# Shaping a minibinder for a DUF3052 protein

The target is a DUF3052 domain-containing protein from Sphaerotilaceae, and the sequence used here may cover just one domain. The binding site combines a lysine-rich helical stretch, some strand residues and a neighbouring loop.

Target sequence: MPTPLTAKLGIKAGSRSILIGAPQDVSEVLSSADAKFVKSLTGEFQYIHLFVMRQKAMDSKFPKLKAHLANEGSLWVSWPKGDADDTDLSLKKVIEIGYTHGLVESKTIAVDTKWSAIKFTFPKKGKRYNNSYGKLPEDS

The starting design is a helical minibinder of 90 residues: QLSEEEEEFVNALVKQLADNADLYDIDFDENAVKQKFEKAVSSLEELAKELYETAKEIAGDEDLLEAMLELIEKYFGKENADIIKYYLSQ

Predicted complex (target, then binder):
Amino acid sequence: MPTPLTAKLGIKAGSRSILIGAPQDVSEVLSSADAKFVKSLTGEFQYIHLFVMRQKAMDSKFPKLKAHLANEGSLWVSWPKGDADDTDLSLKKVIEIGYTHGLVESKTIAVDTKWSAIKFTFPKKGKRYNNSYGKLPEDS
Amino acid sequence: QLSEEEEEFVNALVKQLADNADLYDIDFDENAVKQKFEKAVSSLEELAKELYETAKEIAGDEDLLEAMLELIEKYFGKENADIIKYYLSQ
């Protein structure tokens, strides 16, 4: 049986969660998860999912979201597939921006036919991260 | 003139509001909002009014309002936060 999108994203029951910029159809699917979705960036979250079209917007919003990410939480970033929506984001750029702000990627999925997604988490203590698209500030 | 605690409260409040406005791409005149709250901190009733109106303009007004009330409790104590809650219930 195919794994549900909410399971691929690791949305756990009861987890405090927030969606930013999600299209309505995607938001309805994700909000059906047995999690606590809130609309304001307040307190800490186990699941954050940012939908973004532009590098400038990701770069501005990502560190604000990171500040509210629980240590065991996941910050997912989605951007449009291909050039259909005039995006300047790509897998390489999304990884680069995430590493610049001190989170590391671990998993990519397709949300649907329109959106790619990548998972960011805090680096684990003692673990080395080597990605050709990005470098953590703490490594300098 | 604001006390040091009032200044810290207003700065913390404005940062929280600005971050939420940016997330939802809402235009946010940080200086204008700061001035409104600098005037409002002298009256719990005016503070409650400005909190409610400002939270309503930004996404998730109930959750954001609750976070703002937590800031009031942190800087001004539970009694003042309860008075603000009373005004908001009117």
């Amino acid at each position: 049986m195919p794994t549900p999108l909410t399971a691929k994203l690791g949305i756990k029951a009861g987890s405090r969660s927030i969606l930013i910029g999600a299209p309505q159809d995607v938001s309805e699917v994700l909000s059906s998860a047995d999690a606590k979705f809130v609309k304001s960036l307040t307190g800490e979250f186990q699941y954050i999912h940012l939908f973004v079209m532009r590098q400038k917007a990701m770069d501005s919003k990502f560190p604000k979201l990171k500040a509210h990410l629980a240590n065991e939480g996941s910050l997912w970033v989605s951007w449009p597939k291909g050039d259909a929506d005039d995006t300047d984001l790509s897998l390489k750029k999304v990884i680069e921006i995430g590493y610049t702000h001190g989170l590391v990627e671990s998993k990519t999925i397709a949300v649907d036919t329109k959106w790619s997604a990548i998972k960011f988490t805090f680096p684990k203590k003692g673990k080395r991260y080597n990605n050709s698209y990005g470098k953590l500030p703490e490594d300098s | 003139q604001l006390s040091e605690e009032e200044e810290e409260f207003v700065n913390a409040l404005v940062k929280q509001l600005a971050d939420n406005a940016d997330l939802y791409d809402i235009d946010f005149d940080e200086n204008a909002v700061k001035q409104k709250f600098e005037k409002a901190v002298s009256s719990l009733e005016e503070l409650a009014k400005e909190l409610y109106e400002t939270a309503k303009e930004i996404a998730g007004d109930e959750d954001l309002l609750e976070a703002m009330l937590e800031l009031i409790e942190k800087y001004f104590g539970k009694e003042n936060a309860d008075i603000i809650k009373y005004y908001l219930s009117q």

All structures and outcomes here come from computer prediction, not measurement. Each round makes substitutions in the working design, the best binder so far, and is compared against it.

1. Does Q16N+D19Q+G60F increase predicted binding, decrease it or leave it unchanged? In the binder's first helix, Q16 grazes target T42 and D19 rests against target K64, while G60, in a loop, has no regular partner. Predicted binding decreases. The variant has no reliable placement on the target. Losing a negative charge beside a lysine may contribute, but the three substitutions cannot be separated.

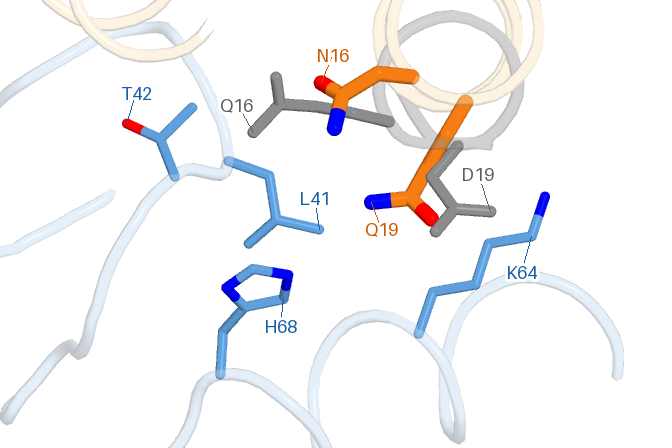
D19Q and Q16N near target L41, T42, K64 and H68, with old side chains in gray, new ones in orange and target residues in blue. Throughout, dashed lines are the polar contacts of just the one model drawn; the discussion ignores those that don't recur across predictions.

2. Is N20L+D63N+L64Y predicted to be a poorer binder than the working design? N20, in helix 1, touches target L41 and hydrogen-bonds to its backbone. In helix 4, D63 leans on target V38 and L64 brushes target S40 and T42. Yes, a much poorer one, and its position on the target is uncertain. Leucine's side chain cannot make asparagine's hydrogen bond, which is one plausible cause.

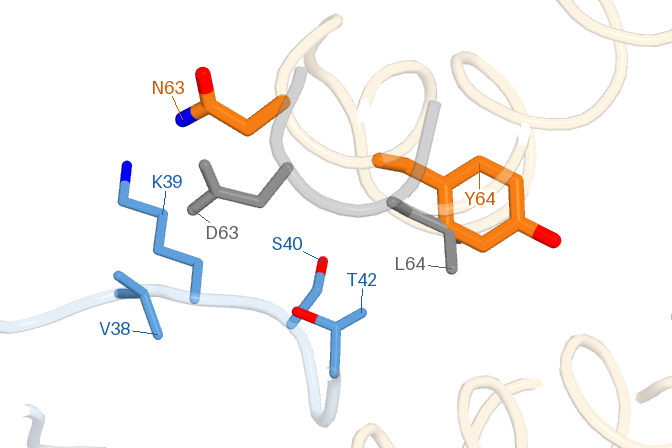
D63N and L64Y near target V38, K39, S40 and T42, with the variant laid onto the earlier design's pose.

3. How does Y24L+D25S+D63V alter modelled recognition of the target? Y24 in helix 1 hydrogen-bonds to the backbone of target K39, D25 in the following loop forms a salt bridge with target K61, and D63 touches target V38. Recognition worsens sharply, and no dependable complex emerges. Removing the tyrosine hydroxyl and two acids probably leaves too little to grip this positively charged surface.

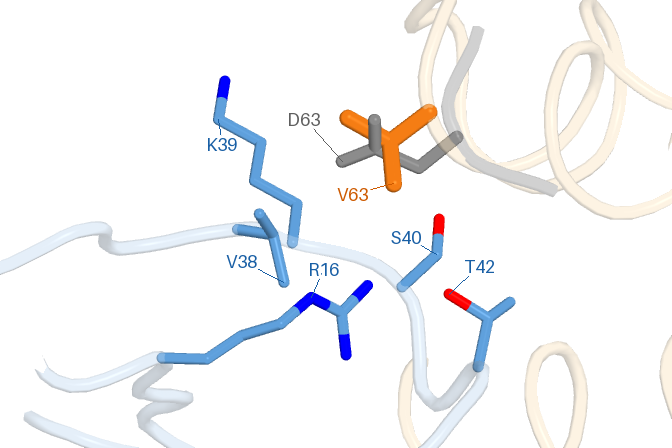
D63V near target R16, V38, K39, S40 and T42.

4. Does D19L, which replaces the aspartate resting on target K64, raise predicted binding? It doesn't; it lowers it, and the binder no longer docks convincingly. This substitution comes alone, so position 19 matters in its own right. Leucine is greasy and uncharged, and a short acidic side chain seems better suited to the neighbouring lysine.

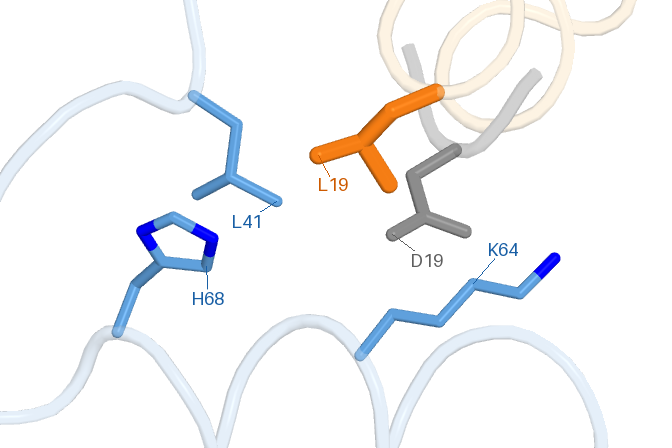
D19L near target L41, K64 and H68.

5. Is predicted binding higher, lower or the same with D19Q+D63R? The outgoing aspartates sit against target K64 and V38, respectively. It is far lower, with no trustworthy placement. One acid becomes neutral and the other positive, a shift likely to be unwelcome at a site lined with lysines.

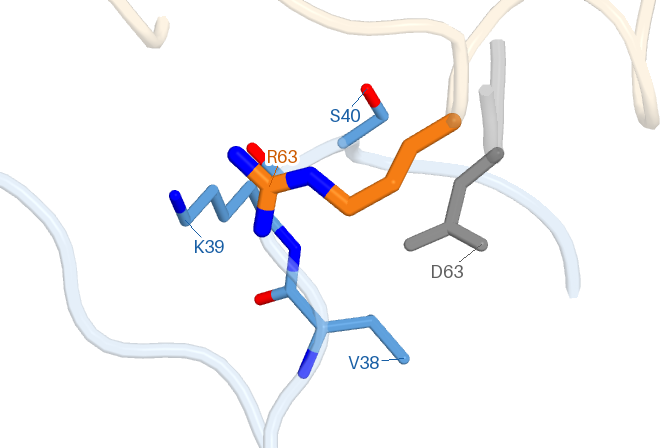
D63R near target V38, K39 and S40, with the variant laid onto the earlier design's pose.

6. Does D19Q+A67H make a poorer binder in the prediction? D19 touches target K64, and the small A67 in helix 4 nestles against target T42. Yes, far poorer, and the docking is unresolved. A histidine ring may crowd a space that fits a methyl group, though the lost acid at position 19 is also a suspect.

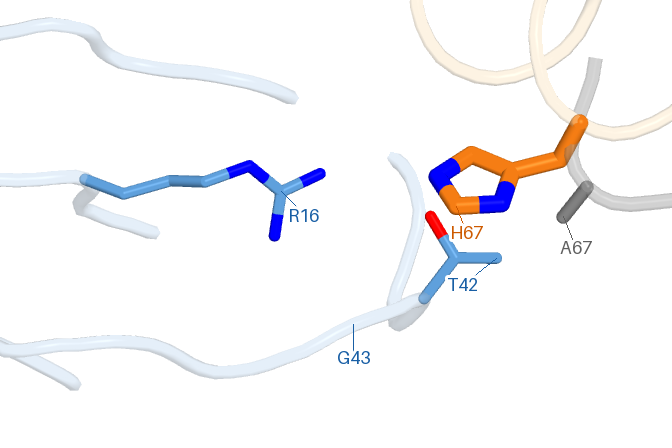
A67H near target R16, T42 and G43.

7. What does D63E+L64M do to computed recognition? On helix 4, D63 contacts target V38, while L64 only skims target S40 and T42. Recognition improves, and this becomes the working design. E63 keeps V38 and adds a salt bridge to target R16, M64 settles against target S40, and binder D22 now lies against target K64. Glutamate's extra reach and methionine's flexibility could both help.

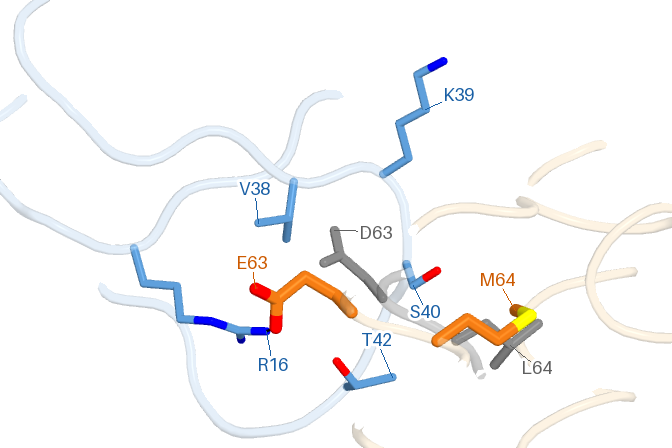
D63E and L64M near target R16, V38, K39, S40 and T42.

8. Is D61L+E63G expected to raise binding? In the working design, loop residue D61 hydrogen-bonds to target S40 and to the backbone of target K39 and S40, while E63 engages target R16 and V38. No, it is expected to lower it greatly. L61 finds no lasting partner, G63 hardly reaches target S40, and binder D22 stops packing against target K64. Both acids probably help fasten this end of the interface.

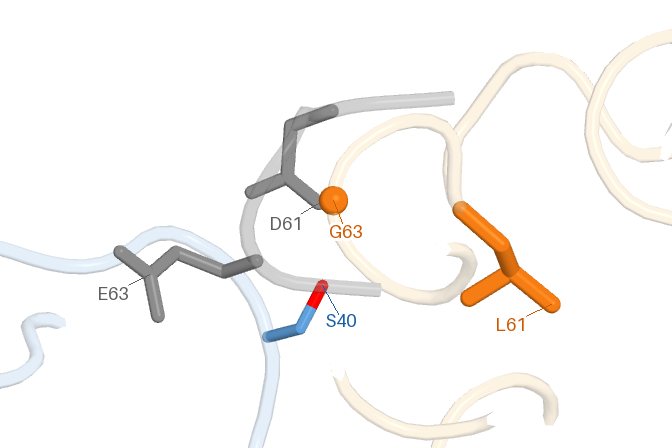
E63G and D61L with target S40, the old binder laid onto the new pose.

9. Does predicted binding rise, fall or hold with D19R+D25Y? D19 lies against target K64, and D25 pairs with target K61. It falls steeply, leaving no credible docked arrangement. Arginine brings positive charge toward one lysine and tyrosine cannot form a salt bridge with the other, so a poorer charge match is the likely reason.

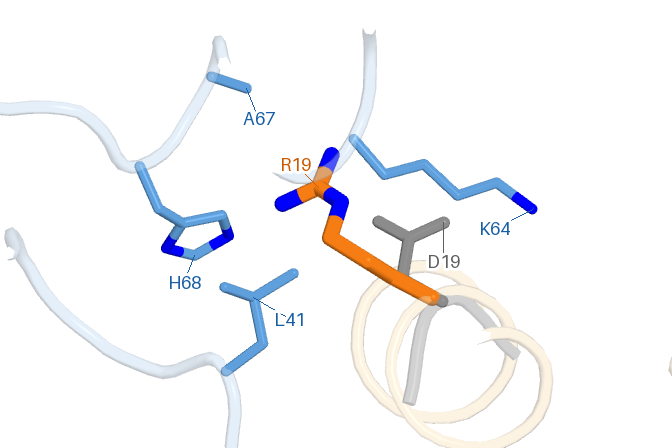
D19R near target L41, K64, A67 and H68, with the variant laid onto the earlier design's pose.

10. Is L23I a poorer predicted binder than the working design? L23, in helix 1, sits among target I20, L41, K61 and L65, and its backbone hydrogen-bonds to K61. No, it is a better one, and the substitution is kept. I23 retains I20, L41 and the hydrogen bond but stops packing against K61 and L65, while binder Y24 gains contact with target K39. Isoleucine's shape may seat the helix better, though the contacts alone don't explain the gain.

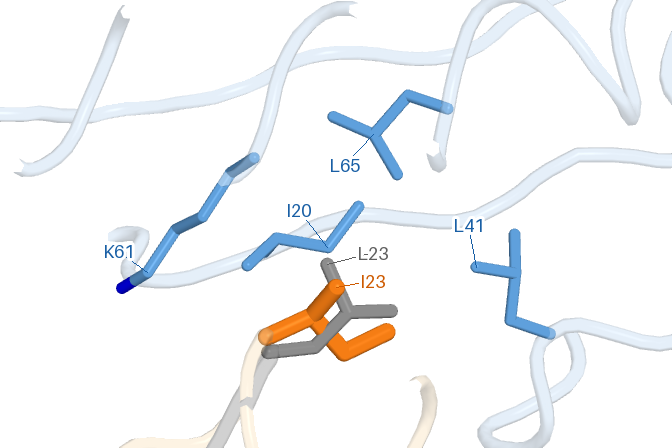
L23I among target I20, L41, K61 and L65.

11. How does I83A, at a helix 5 position with no consistent target contact, affect modelled recognition? Recognition is essentially unchanged, so the working design keeps I83. Alanine doesn't engage the target either, and the smaller side chain appears to matter little to the interface.

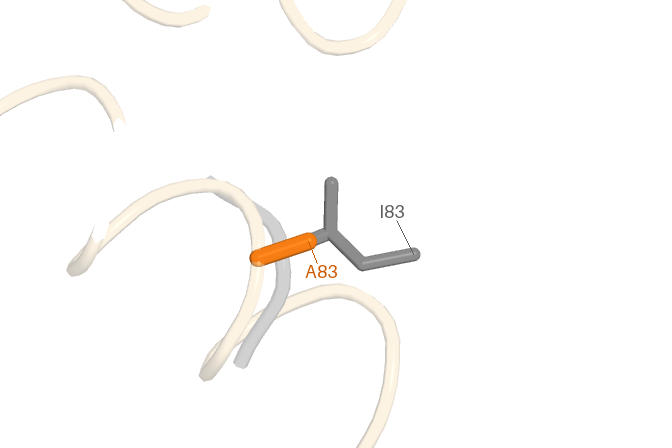
I83A, with no target residue close enough to be drawn.

12. Does D61R+E63V raise computed binding? D61 hydrogen-bonds to the target loop at K39 and S40, and E63 meets target R16 and V38. It doesn't; it lowers it by a wide margin. R61 makes no stable contact. V63 rests on target K39 and S40, and binder I23 picks up target K61, but this packing apparently cannot replace the lost hydrogen bonds and salt bridge.

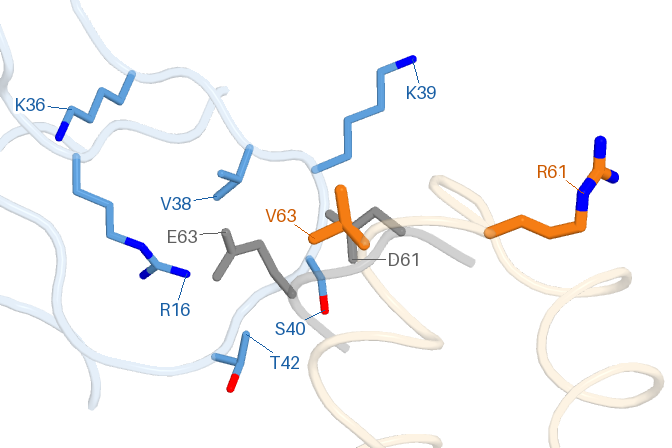
E63V and D61R near target R16, K36, V38, K39, S40 and T42.

13. Does D19E+I23F+A59V increase, decrease or preserve predicted binding? D19 touches target K64, I23 sits on target I20 and L41 with a backbone hydrogen bond to target K61, and loop residue A59 meets target K39 and S40. It decreases it heavily, and no clear binding mode remains. All three side chains grow while the charge stays the same, which suggests crowding without showing where.

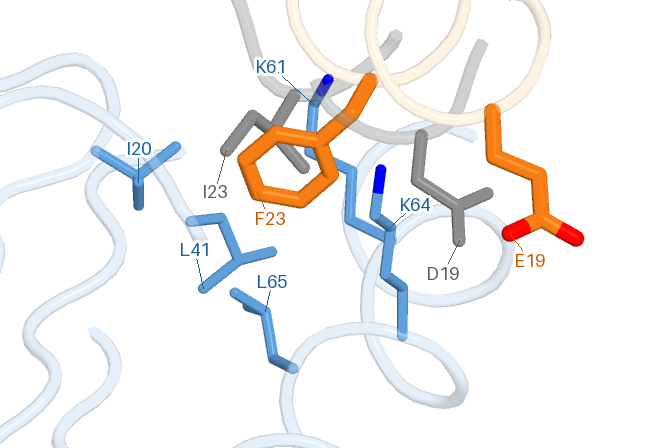
I23F and D19E near target I20, L41, K61, K64 and L65.

14. Is D22P+D61R expected to bind more poorly than the working design? D22, in helix 1, hydrogen-bonds to target S60 and both touches and forms a salt bridge with target K64. D61 holds the target loop at K39 and S40. Yes, much more poorly, with no secure placement. Proline may distort the helix, and arginine is an unlikely substitute for D61 as a hydrogen-bond acceptor.

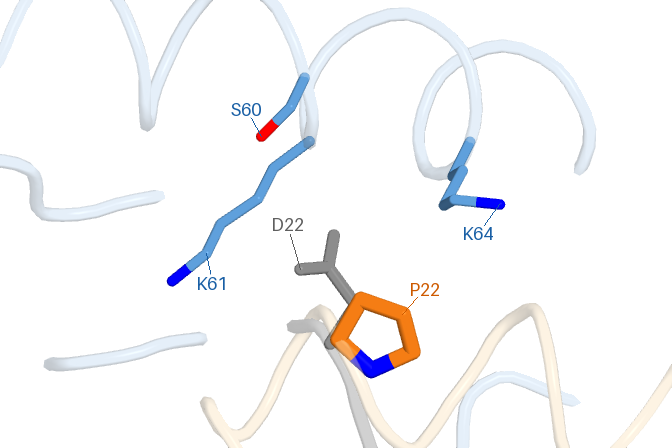
D22P near target S60, K61 and K64.

15. How does predicted recognition respond to Q16I+D25K? Q16 is just within reach of target T42, and D25 forms a salt bridge with target K61. Recognition becomes much worse. I16 still only grazes T42, but K25 puts a positive charge beside K61. Hydrogen bonds from binder D22 to target S60 and from binder D61 to the target S40 backbone also vanish. Charge repulsion is the likeliest explanation.

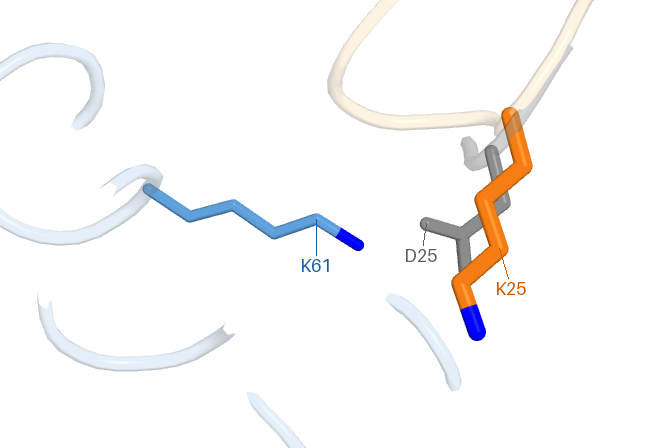
D25K beside target K61.

16. Does L44P+E66K+I72T raise predicted binding? L44 is in helix 3, E66 and I72 are in helix 4, and none has a lasting contact with the target. It does, and all three are carried forward. The new residues stay clear too, but binder I23 gains target K61 and binder M64 gains target T42, while binder D61 loses its hydrogen bond to the target S40 backbone. The effect seems indirect, and the contacts don't reveal which substitution is responsible.

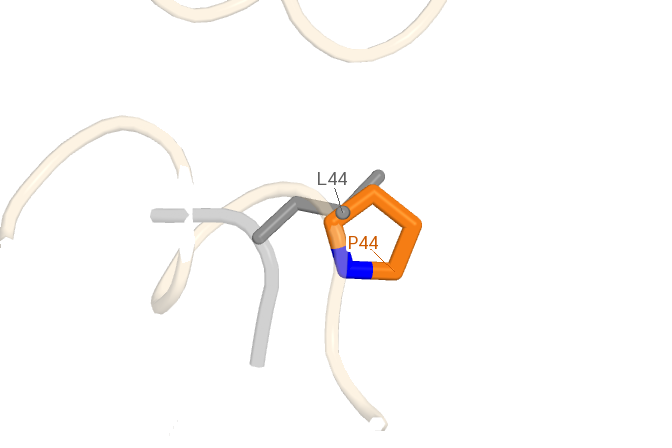
L44P, with no target residue close enough to be drawn.

17. Does predicted binding go up, go down or stay level with D22F+V33A+Q35K? D22 has a hydrogen bond to target S60 and a salt bridge and packing contact with target K64, while V33 and Q35 in helix 2 have no regular target partner. It goes up, and all three stay. F22 lies across target S60, K61 and K64, while A33 and K35 remain off the interface. Packing a ring against the lysines' hydrocarbon stems may outweigh the lost polar bonds, though D22F is never tried alone. The gain comes despite binder K66 now approaching the like-charged target K36.

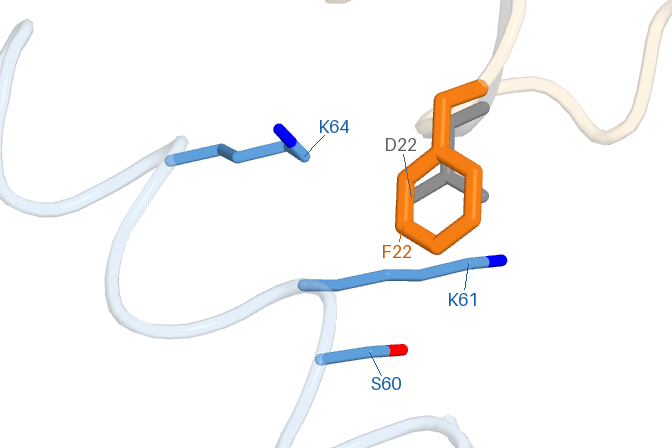
D22F near target S60, K61 and K64.

The best design overall comes from round 17 and carries D22F+L23I+V33A+Q35K+L44P+D63E+L64M+E66K+I72T. It is predicted to bind far better than the starting design, with a confidently modelled interface.

Final sequence: QLSEEEEEFVNALVKQLADNAFIYDIDFDENAAKKKFEKAVSSPEELAKELYETAKEIAGDEEMLKAMLELTEKYFGKENADIIKYYLSQ

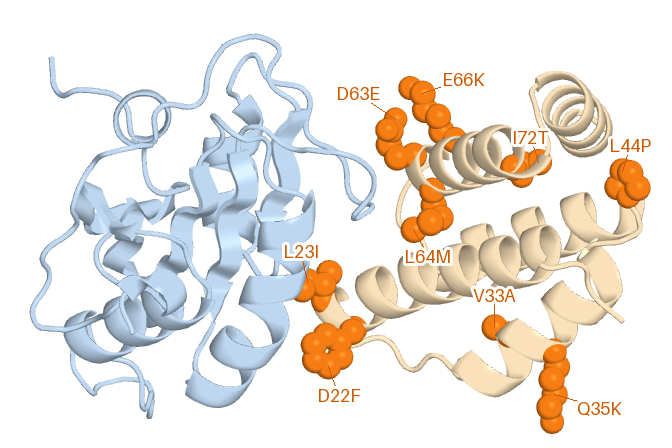
The final complex, with the target in pale blue, the binder in pale orange and side chains that differ from the start as orange spheres.

So what does this target want from a binder? The predictions favor acids facing its basic and polar groups. In the final model, binder D19, D25 and E63 form salt bridges with target K64, K61 and R16, respectively, and binder D61 hydrogen-bonds to the target loop at K39 and S40. Binder N20 and Y24 add hydrogen bonds to the backbone of target L41 and K39.

They also favor well-fitted nonpolar side chains: isoleucine at binder position 23 against target I20, L41, K61 and L65, phenylalanine at 22 across the target's helical lysines, methionine at 64 on target S40 and T42, and a small alanine at 67 beside T42. Only positions 19 and 23 among these interface sites are tested singly, so the other preferences are less certain.

The predictions argue against removing or reversing the negative charge at binder positions 19, 25, 61 and 63. More tentatively, they discourage proline at 22, bulkier residues at 23, 59 and 67, and giving up the hydrogen bonds at 20 and 24.